Designing a minibinder against a YugN-like family protein

Target, a YugN-like family protein: MIFENTGLVGLQSDLLYLDESAEKAGFIRWQWEYYRATYDCKIEDSAGGGDYFLRVNTRAVEGKLEKPDAVLAIEAVYLGKATFPHGLEYESSVPQTVLNTAGERILELKRLLEA

Starting binder: GSEEEEKKRLYKEMLKELRKILEKEGIDEKTIEKLLKMFSFENFKNSKGDKYYIISRIFEEYEELKQ

Folding the sequences together gives this model.
Amino acid sequence: MIFENTGLVGLQSDLLYLDESAEKAGFIRWQWEYYRATYDCKIEDSAGGGDYFLRVNTRAVEGKLEKPDAVLAIEAVYLGKATFPHGLEYESSVPQTVLNTAGERILELKRLLEA
Amino acid sequence: GSEEEEKKRLYKEMLKELRKILEKEGIDEKTIEKLLKMFSFENFKNSKGDKYYIISRIFEEYEELKQ
Repeated sequence: MIFENTGLVGLQSDLLYLDESAEKAGFIRWQWEYYRATYDCKIEDSAGGGDYFLRVNTRAVEGKLEKPDAVLAIEAVYLGKATFPHGLEYESSVPQTVLNTAGERILELKRLLEA
Repeated sequence: GSEEEEKKRLYKEMLKELRKILEKEGIDEKTIEKLLKMFSFENFKNSKGDKYYIISRIFEEYEELKQ
């Protein structure tokens, strides 16, 4: 599912601060090019036995991701169910406990980035 | 070896395993090379070598390349 009204989309941060803030909020960075990265937070559904990922898409608006002072902007936030080995799917309903946890992680990241 | 040297050894072993998995799926060599390049040592360190997560990200990127 896509989170459209999180207050995260459009926030900007340098790479170093974003990495620190994301780590505190439970995210890890995956990078496959110089100008884009995702920040993923794994959410386990203990009741349903499934794993979900809260994913924050970013793009460099200044510099390159190899530099700690590169400036990244958040472009999208979405939540998908892990379908090992085939990545995320977005068609299944998301359990309320997972939605609550995702909301908490989003608010924490937003608080850190706006501090 | 050093801690960094041991991480590099584990990363190289993961690359070999990923190549075998991708070959088993019938993915062509040119595409495999692209996918393995996105699995950088930096991505290995950031993901803490989590095999489940790494494989999931690689297959997700493969699905996008098939566009």

All structures and binding outcomes here were predicted by a model, and none was measured.

Trial 1 made the edit F59->M in the binder's fourth helix, where the phenylalanine lay against target P85. The calculation was essentially indifferent, and the starting design remained the parent, the best design so far. Methionine also reached P85, suggesting that this contact did not require an aromatic ring.

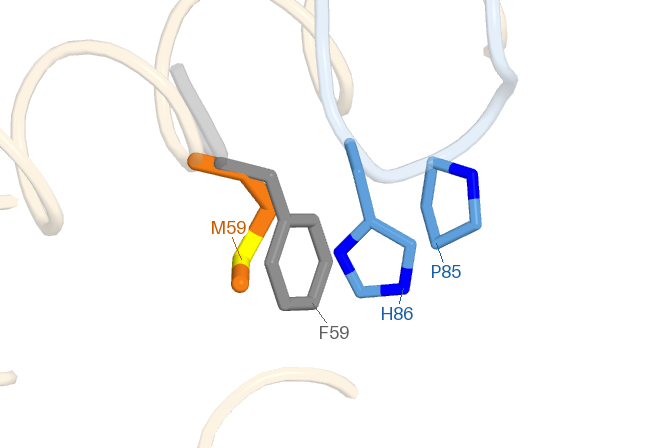
F59->M beside target P85 and H86, with the old side chain in gray, the new one in orange and target residues in blue. Only one of the repeated predictions is pictured each time, with dashes for its possible hydrogen bonds; the discussion ignores those that don't recur across predictions.

Trial 2 tried N43->D in the third helix. The asparagine rested on target W30 and hydrogen-bonded to the backbone of target Q31. This edit was predicted to be severely damaging and was dropped. The model found no reliable binding position. Aspartate has nearly the same shape, but it is charged and cannot donate a hydrogen bond, and either difference could have mattered.

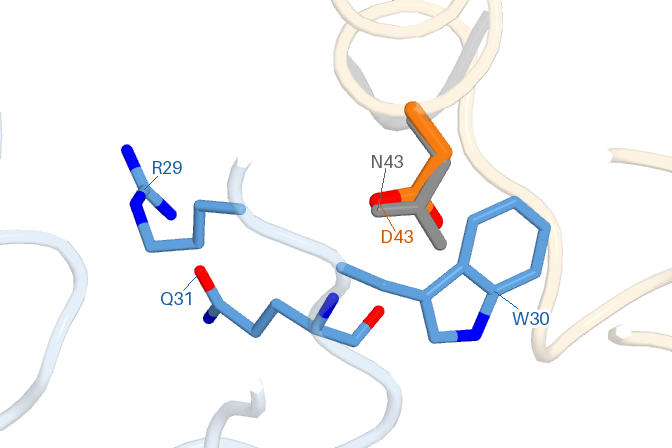
N43->D laid onto the parent's pose, near target R29, W30 and Q31.

In trial 3, E60->Y replaced a fourth-helix glutamate that formed a salt bridge with target R55 and touched target G87. The calculation strongly disfavored it, so the parent stayed. The complex could no longer be modelled with confidence, probably because a bulky, neutral ring could not replace the acid paired with R55.

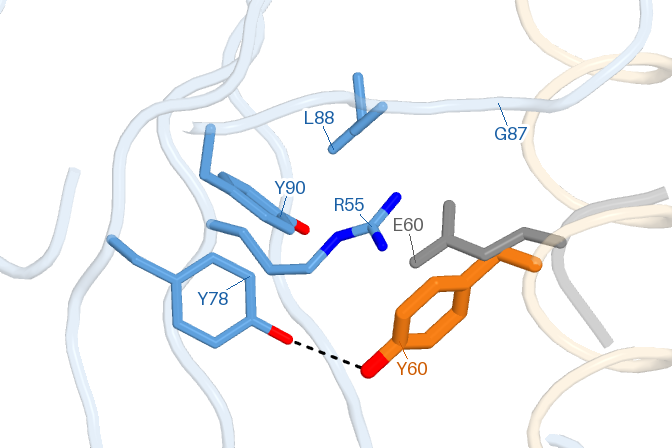
E60->Y with target R55, G87 and L88.

Trial 4 combined Y52->L and I54->M in the fourth helix, where the tyrosine contacted target F84 and the isoleucine target W30. The modelled interaction got weaker, and neither edit was kept. Leucine still met F84, and binder D50 gained a salt bridge with target K42, but methionine made no consistent target contact. Losing the packing on W30 was a plausible cause, though the edits were not separated.

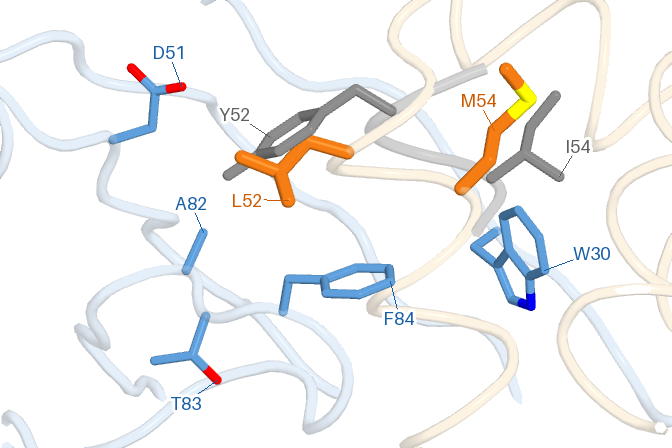
Y52->L and I54->M near target W30 and F84.

Trial 5 paired N43->Q with N46->T in the third helix. Binder N43 had its contacts with target W30 and Q31, while binder N46 only grazed target I28 and R29. Together they were expected to hurt, and both were discarded. Glutamine retained the old contacts and added a hydrogen bond to the R29 backbone, and threonine settled against R29. These contacts did not explain the decline.

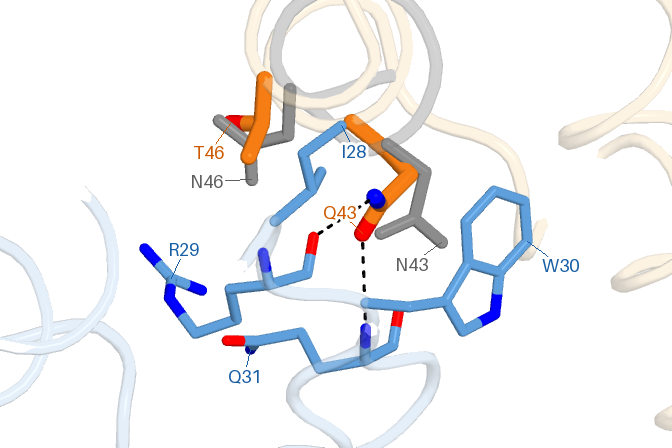
N43->Q and N46->T alongside target I28, R29, W30 and Q31.

Trial 6 returned to the tyrosine on target F84 with Y52->K. The edit was predicted to be advantageous, and this design became the parent. Lysine only brushed target D51 and F84. Binder D50 formed a salt bridge with target K42, and binder E64 hydrogen-bonded to target W32, though it also approached the like-charged target E33. A positive charge near D51 may have been worth more than the ring. The D50 bridge was unlikely to be the whole explanation, since it had also appeared in trial 4.

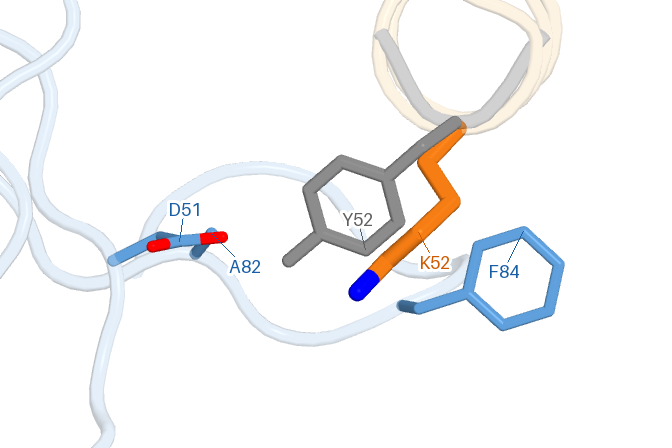
Y52->K near target D51, A82 and F84.

Trial 7 applied N43->D to the new parent, whose asparagine still engaged target W30 and the Q31 backbone. Again the predicted damage was severe, and the edit was rejected. With no dependable pose on either background, the problem seemed to lie with aspartate at this site.

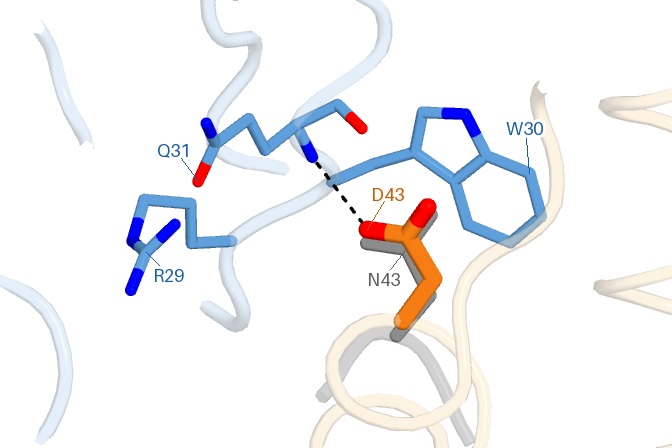
N43->D beside target R29, W30 and Q31.

Trial 8 reversed a fourth-helix charge with E61->K. The glutamate had hydrogen-bonded to target W30 and lain against both W30 and target W32. The calculation favored the edit, and it was carried forward. Lysine packed on W32, as did binder I58, and binder E60 gained a hydrogen bond to the backbone of target L88. Binder E64 lost its contacts with target W32 and R36, along with its unfavorable approach to E33. An electron-rich tryptophan ring can attract a cation, which may be why lysine suited this spot.

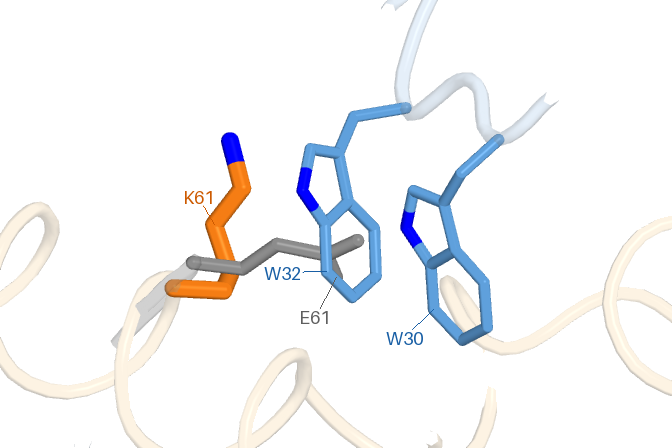
E61->K next to target W30 and W32.

Trial 9 used E63->D to shorten a fourth-helix residue with no persistent target contact. The edit was predicted to be tolerated without real gain, so it was not kept. Aspartate just skimmed target H86, and binder E42 formed a salt bridge with target R29. Little change was understandable for a conservative swap at the edge of the interface.

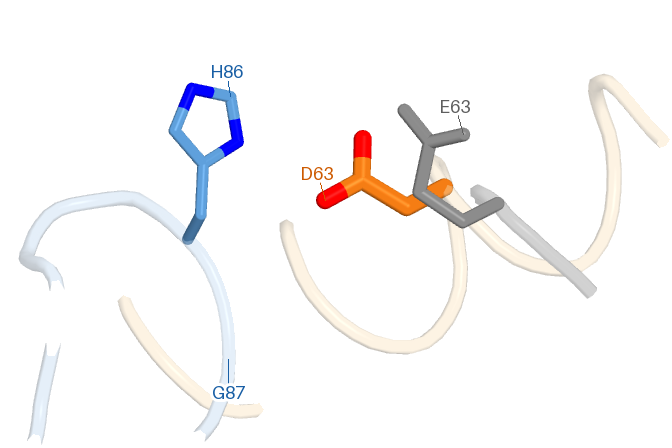
E63->D near target H86 and G87.

Trial 10 introduced N43->S and I54->P, replacing two residues that packed on target W30, the first also bonded to the Q31 backbone. The pair was expected to hurt badly and was set aside. No trustworthy complex emerged. Serine may have been too short for asparagine's contacts, and proline may have distorted the fourth helix, but their effects could not be told apart.

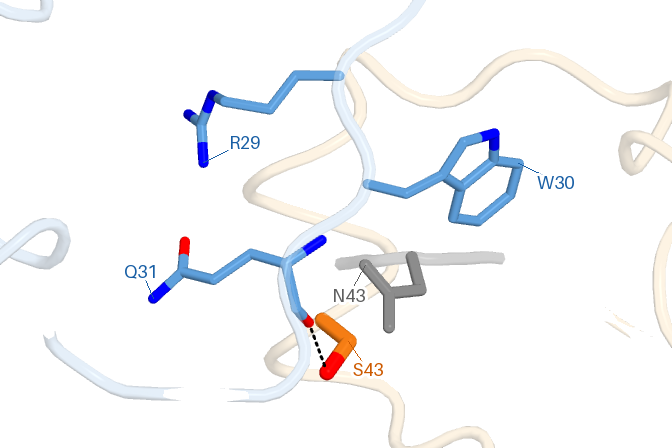
N43->S with target R29, W30 and Q31.

In trial 11, K61->Q removed the charge from the side chain resting on target W32. The modelled interaction weakened, so lysine stayed. Glutamine both packed on W32 and hydrogen-bonded to it, while binder I55 lost contact with target F84. As neither glutamate nor glutamine matched lysine, the positive charge probably mattered more than a hydrogen bond.

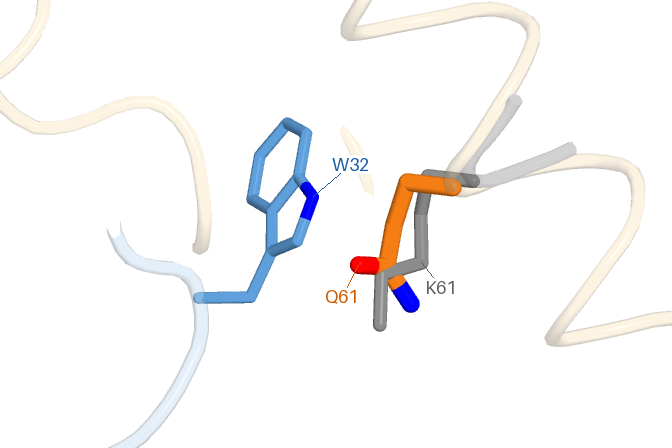
K61->Q beside target W32.

Trial 12 tested N43->Q alone, lengthening the side chain at target W30 and Q31. It was disfavored by the calculation and not adopted. Glutamine touched W30 and bonded to the backbones of target R29 and Q31. Binder K48 gained a salt bridge with target E23 and binder S56 a hydrogen bond to the target H86 backbone, but binder Y53 lost its packing on target I28. The longer amide may have nudged the binder out of its preferred fit.

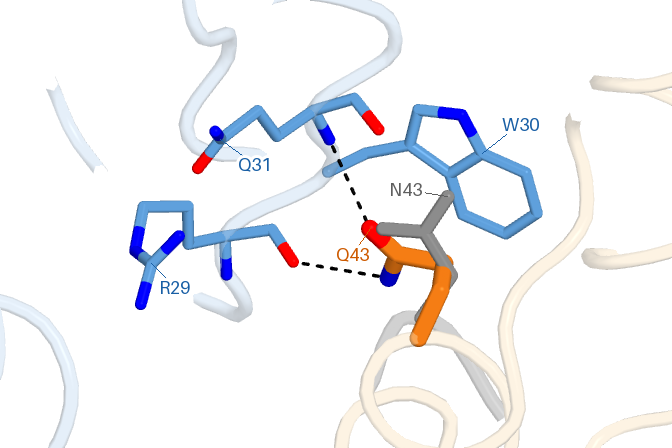
N43->Q among target R29, W30 and Q31.

Trial 13 put a nonpolar residue at the same W30 and Q31 site with N43->M. This was predicted to be damaging, leaving the parent unchanged. Methionine lay against target W30 and W32, but the backbone hydrogen bond was gone. Taken together, the variants suggested that this position needed both a neutral amide and asparagine's particular length.

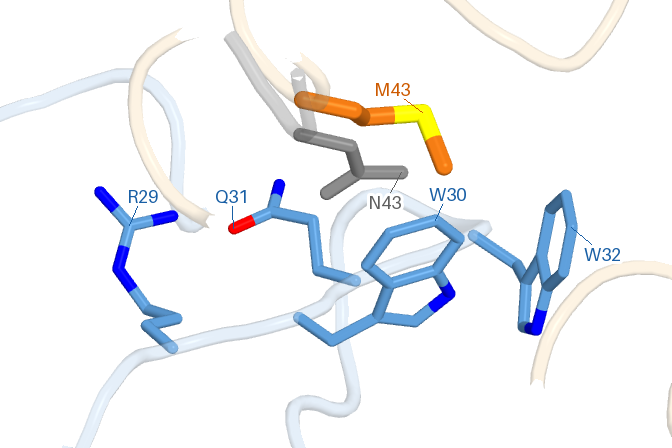
N43->M near target W30, Q31 and W32.

Trial 14 made S56->R in the fourth helix, where the serine lightly touched target P85, H86 and G87. The modelled interaction was about the same, and serine was retained. Arginine reached target A82 and hydrogen-bonded to the backbone of target T83. Meanwhile binder D50 lost its bridge to target K42 and binder K52 its packing on target F84, so gains and losses may have cancelled.

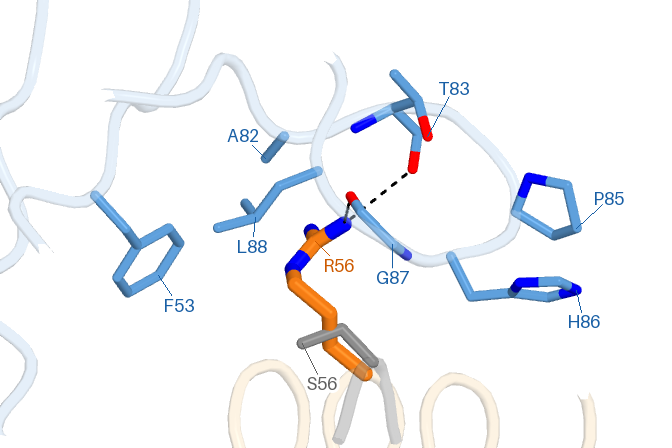
S56->R with target A82, T83, P85, H86 and G87.

Trial 15 tried E60->R. In the parent, this glutamate paired with target R55, touched target G87 and bonded to the target L88 backbone. The edit was strongly disfavored by the calculation and discarded. Arginine found no lasting contact and was presumably repelled by R55. Like the tyrosine result, this pointed to a need for the acid.

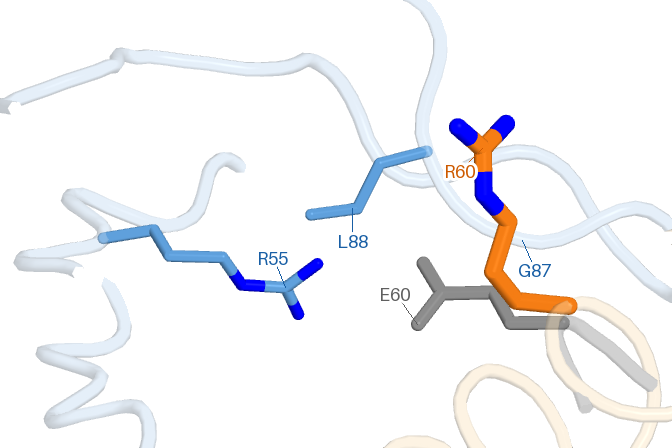
E60->R near target R55, G87 and L88.

Trial 16 combined N46->T and K61->M. By then binder N46 hydrogen-bonded to the target R29 backbone, while binder K61 lay on target W32. The modelled interaction got weaker, and both edits were dropped. Threonine kept the bond and added packing on R29, and methionine touched target W30 and W32. Binder E42, S47 and E64 gained contacts, whereas binder D50 lost target K42 and binder I58 lost W32. Removing the charge at position 61 would fit the earlier results, but threonine could also have contributed.

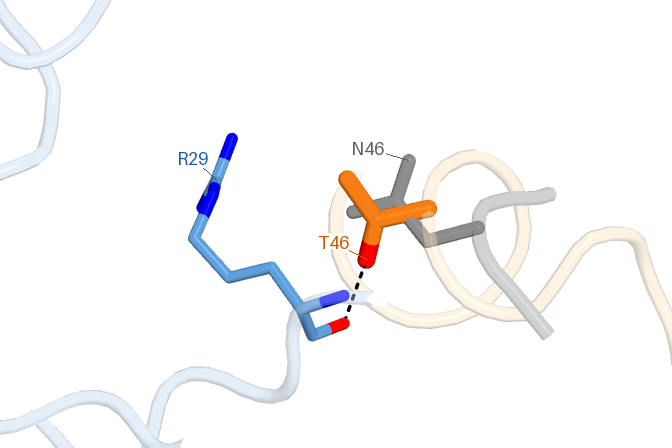
N46->T beside target R29.

Trial 17 joined I58->V and F59->M in the fourth helix, where the isoleucine contacted target W32 and the phenylalanine target P85. The pair was expected to help and was kept. Valine only grazed W32, methionine reached both P85 and target H86, and binder K48 formed a salt bridge with target E23. Slimmer side chains may have let the helix sit better. F59->M alone had been neutral, but on a different parent, so neither edit could be given the credit.

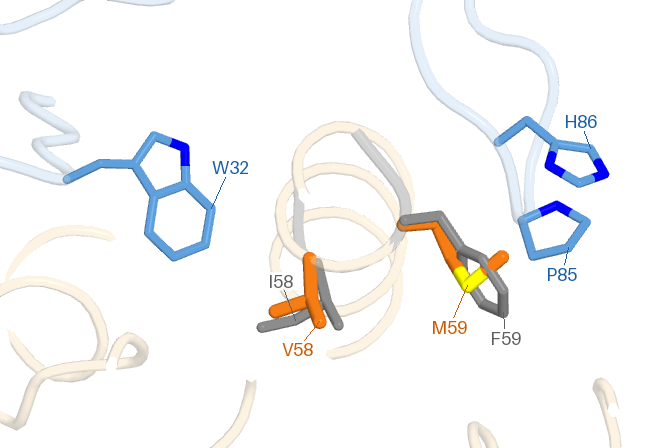
I58->V and F59->M with target W32, P85 and H86.

The best design overall carried Y52->K, I58->V, F59->M and E61->K. The calculation favored it over the start by a large margin, with a confidently modelled interface.

Final binder: GSEEEEKKRLYKEMLKELRKILEKEGIDEKTIEKLLKMFSFENFKNSKGDKKYIISRVMEKYEELKQ

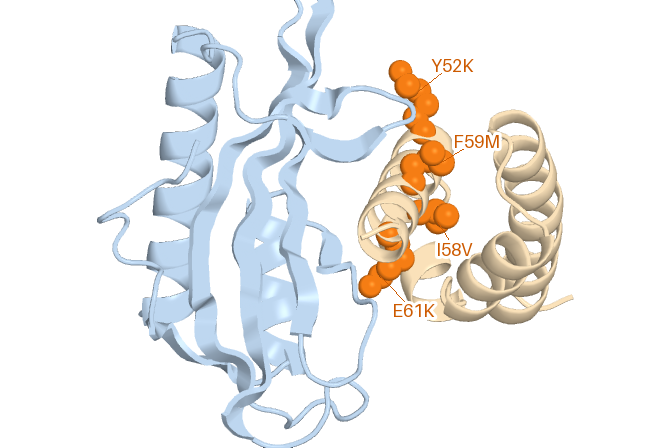
The final complex, with the target in pale blue, the binder in pale orange and the side chains that differ from the start as orange spheres.

For this target, the predictions favor a binder that surrounds W30, here with binder F39, N43, Y53, I54 and R57. The clearest preferences are asparagine at binder position 43, bonded to the target Q31 backbone, and glutamate at 60, paired with target R55. Binder Y53 and R57 also engage target D40, though neither was varied. Lysine is favored at 61 against target W32 and at 52 near target D51 and F84. Nonpolar binder M38, I55 and M59 cover target W32, F84 and P85 respectively, with valine at 58 favored alongside M59. Positions 56 and 63 appear more forgiving.

The predictions argue against charging or lengthening position 43, removing the acid at 60 or giving up the positive charge at 61. More tentatively, they discourage methionine or proline at 54. Extra contacts alone are a poor guide, since several variants gained them and were still predicted to bind more weakly.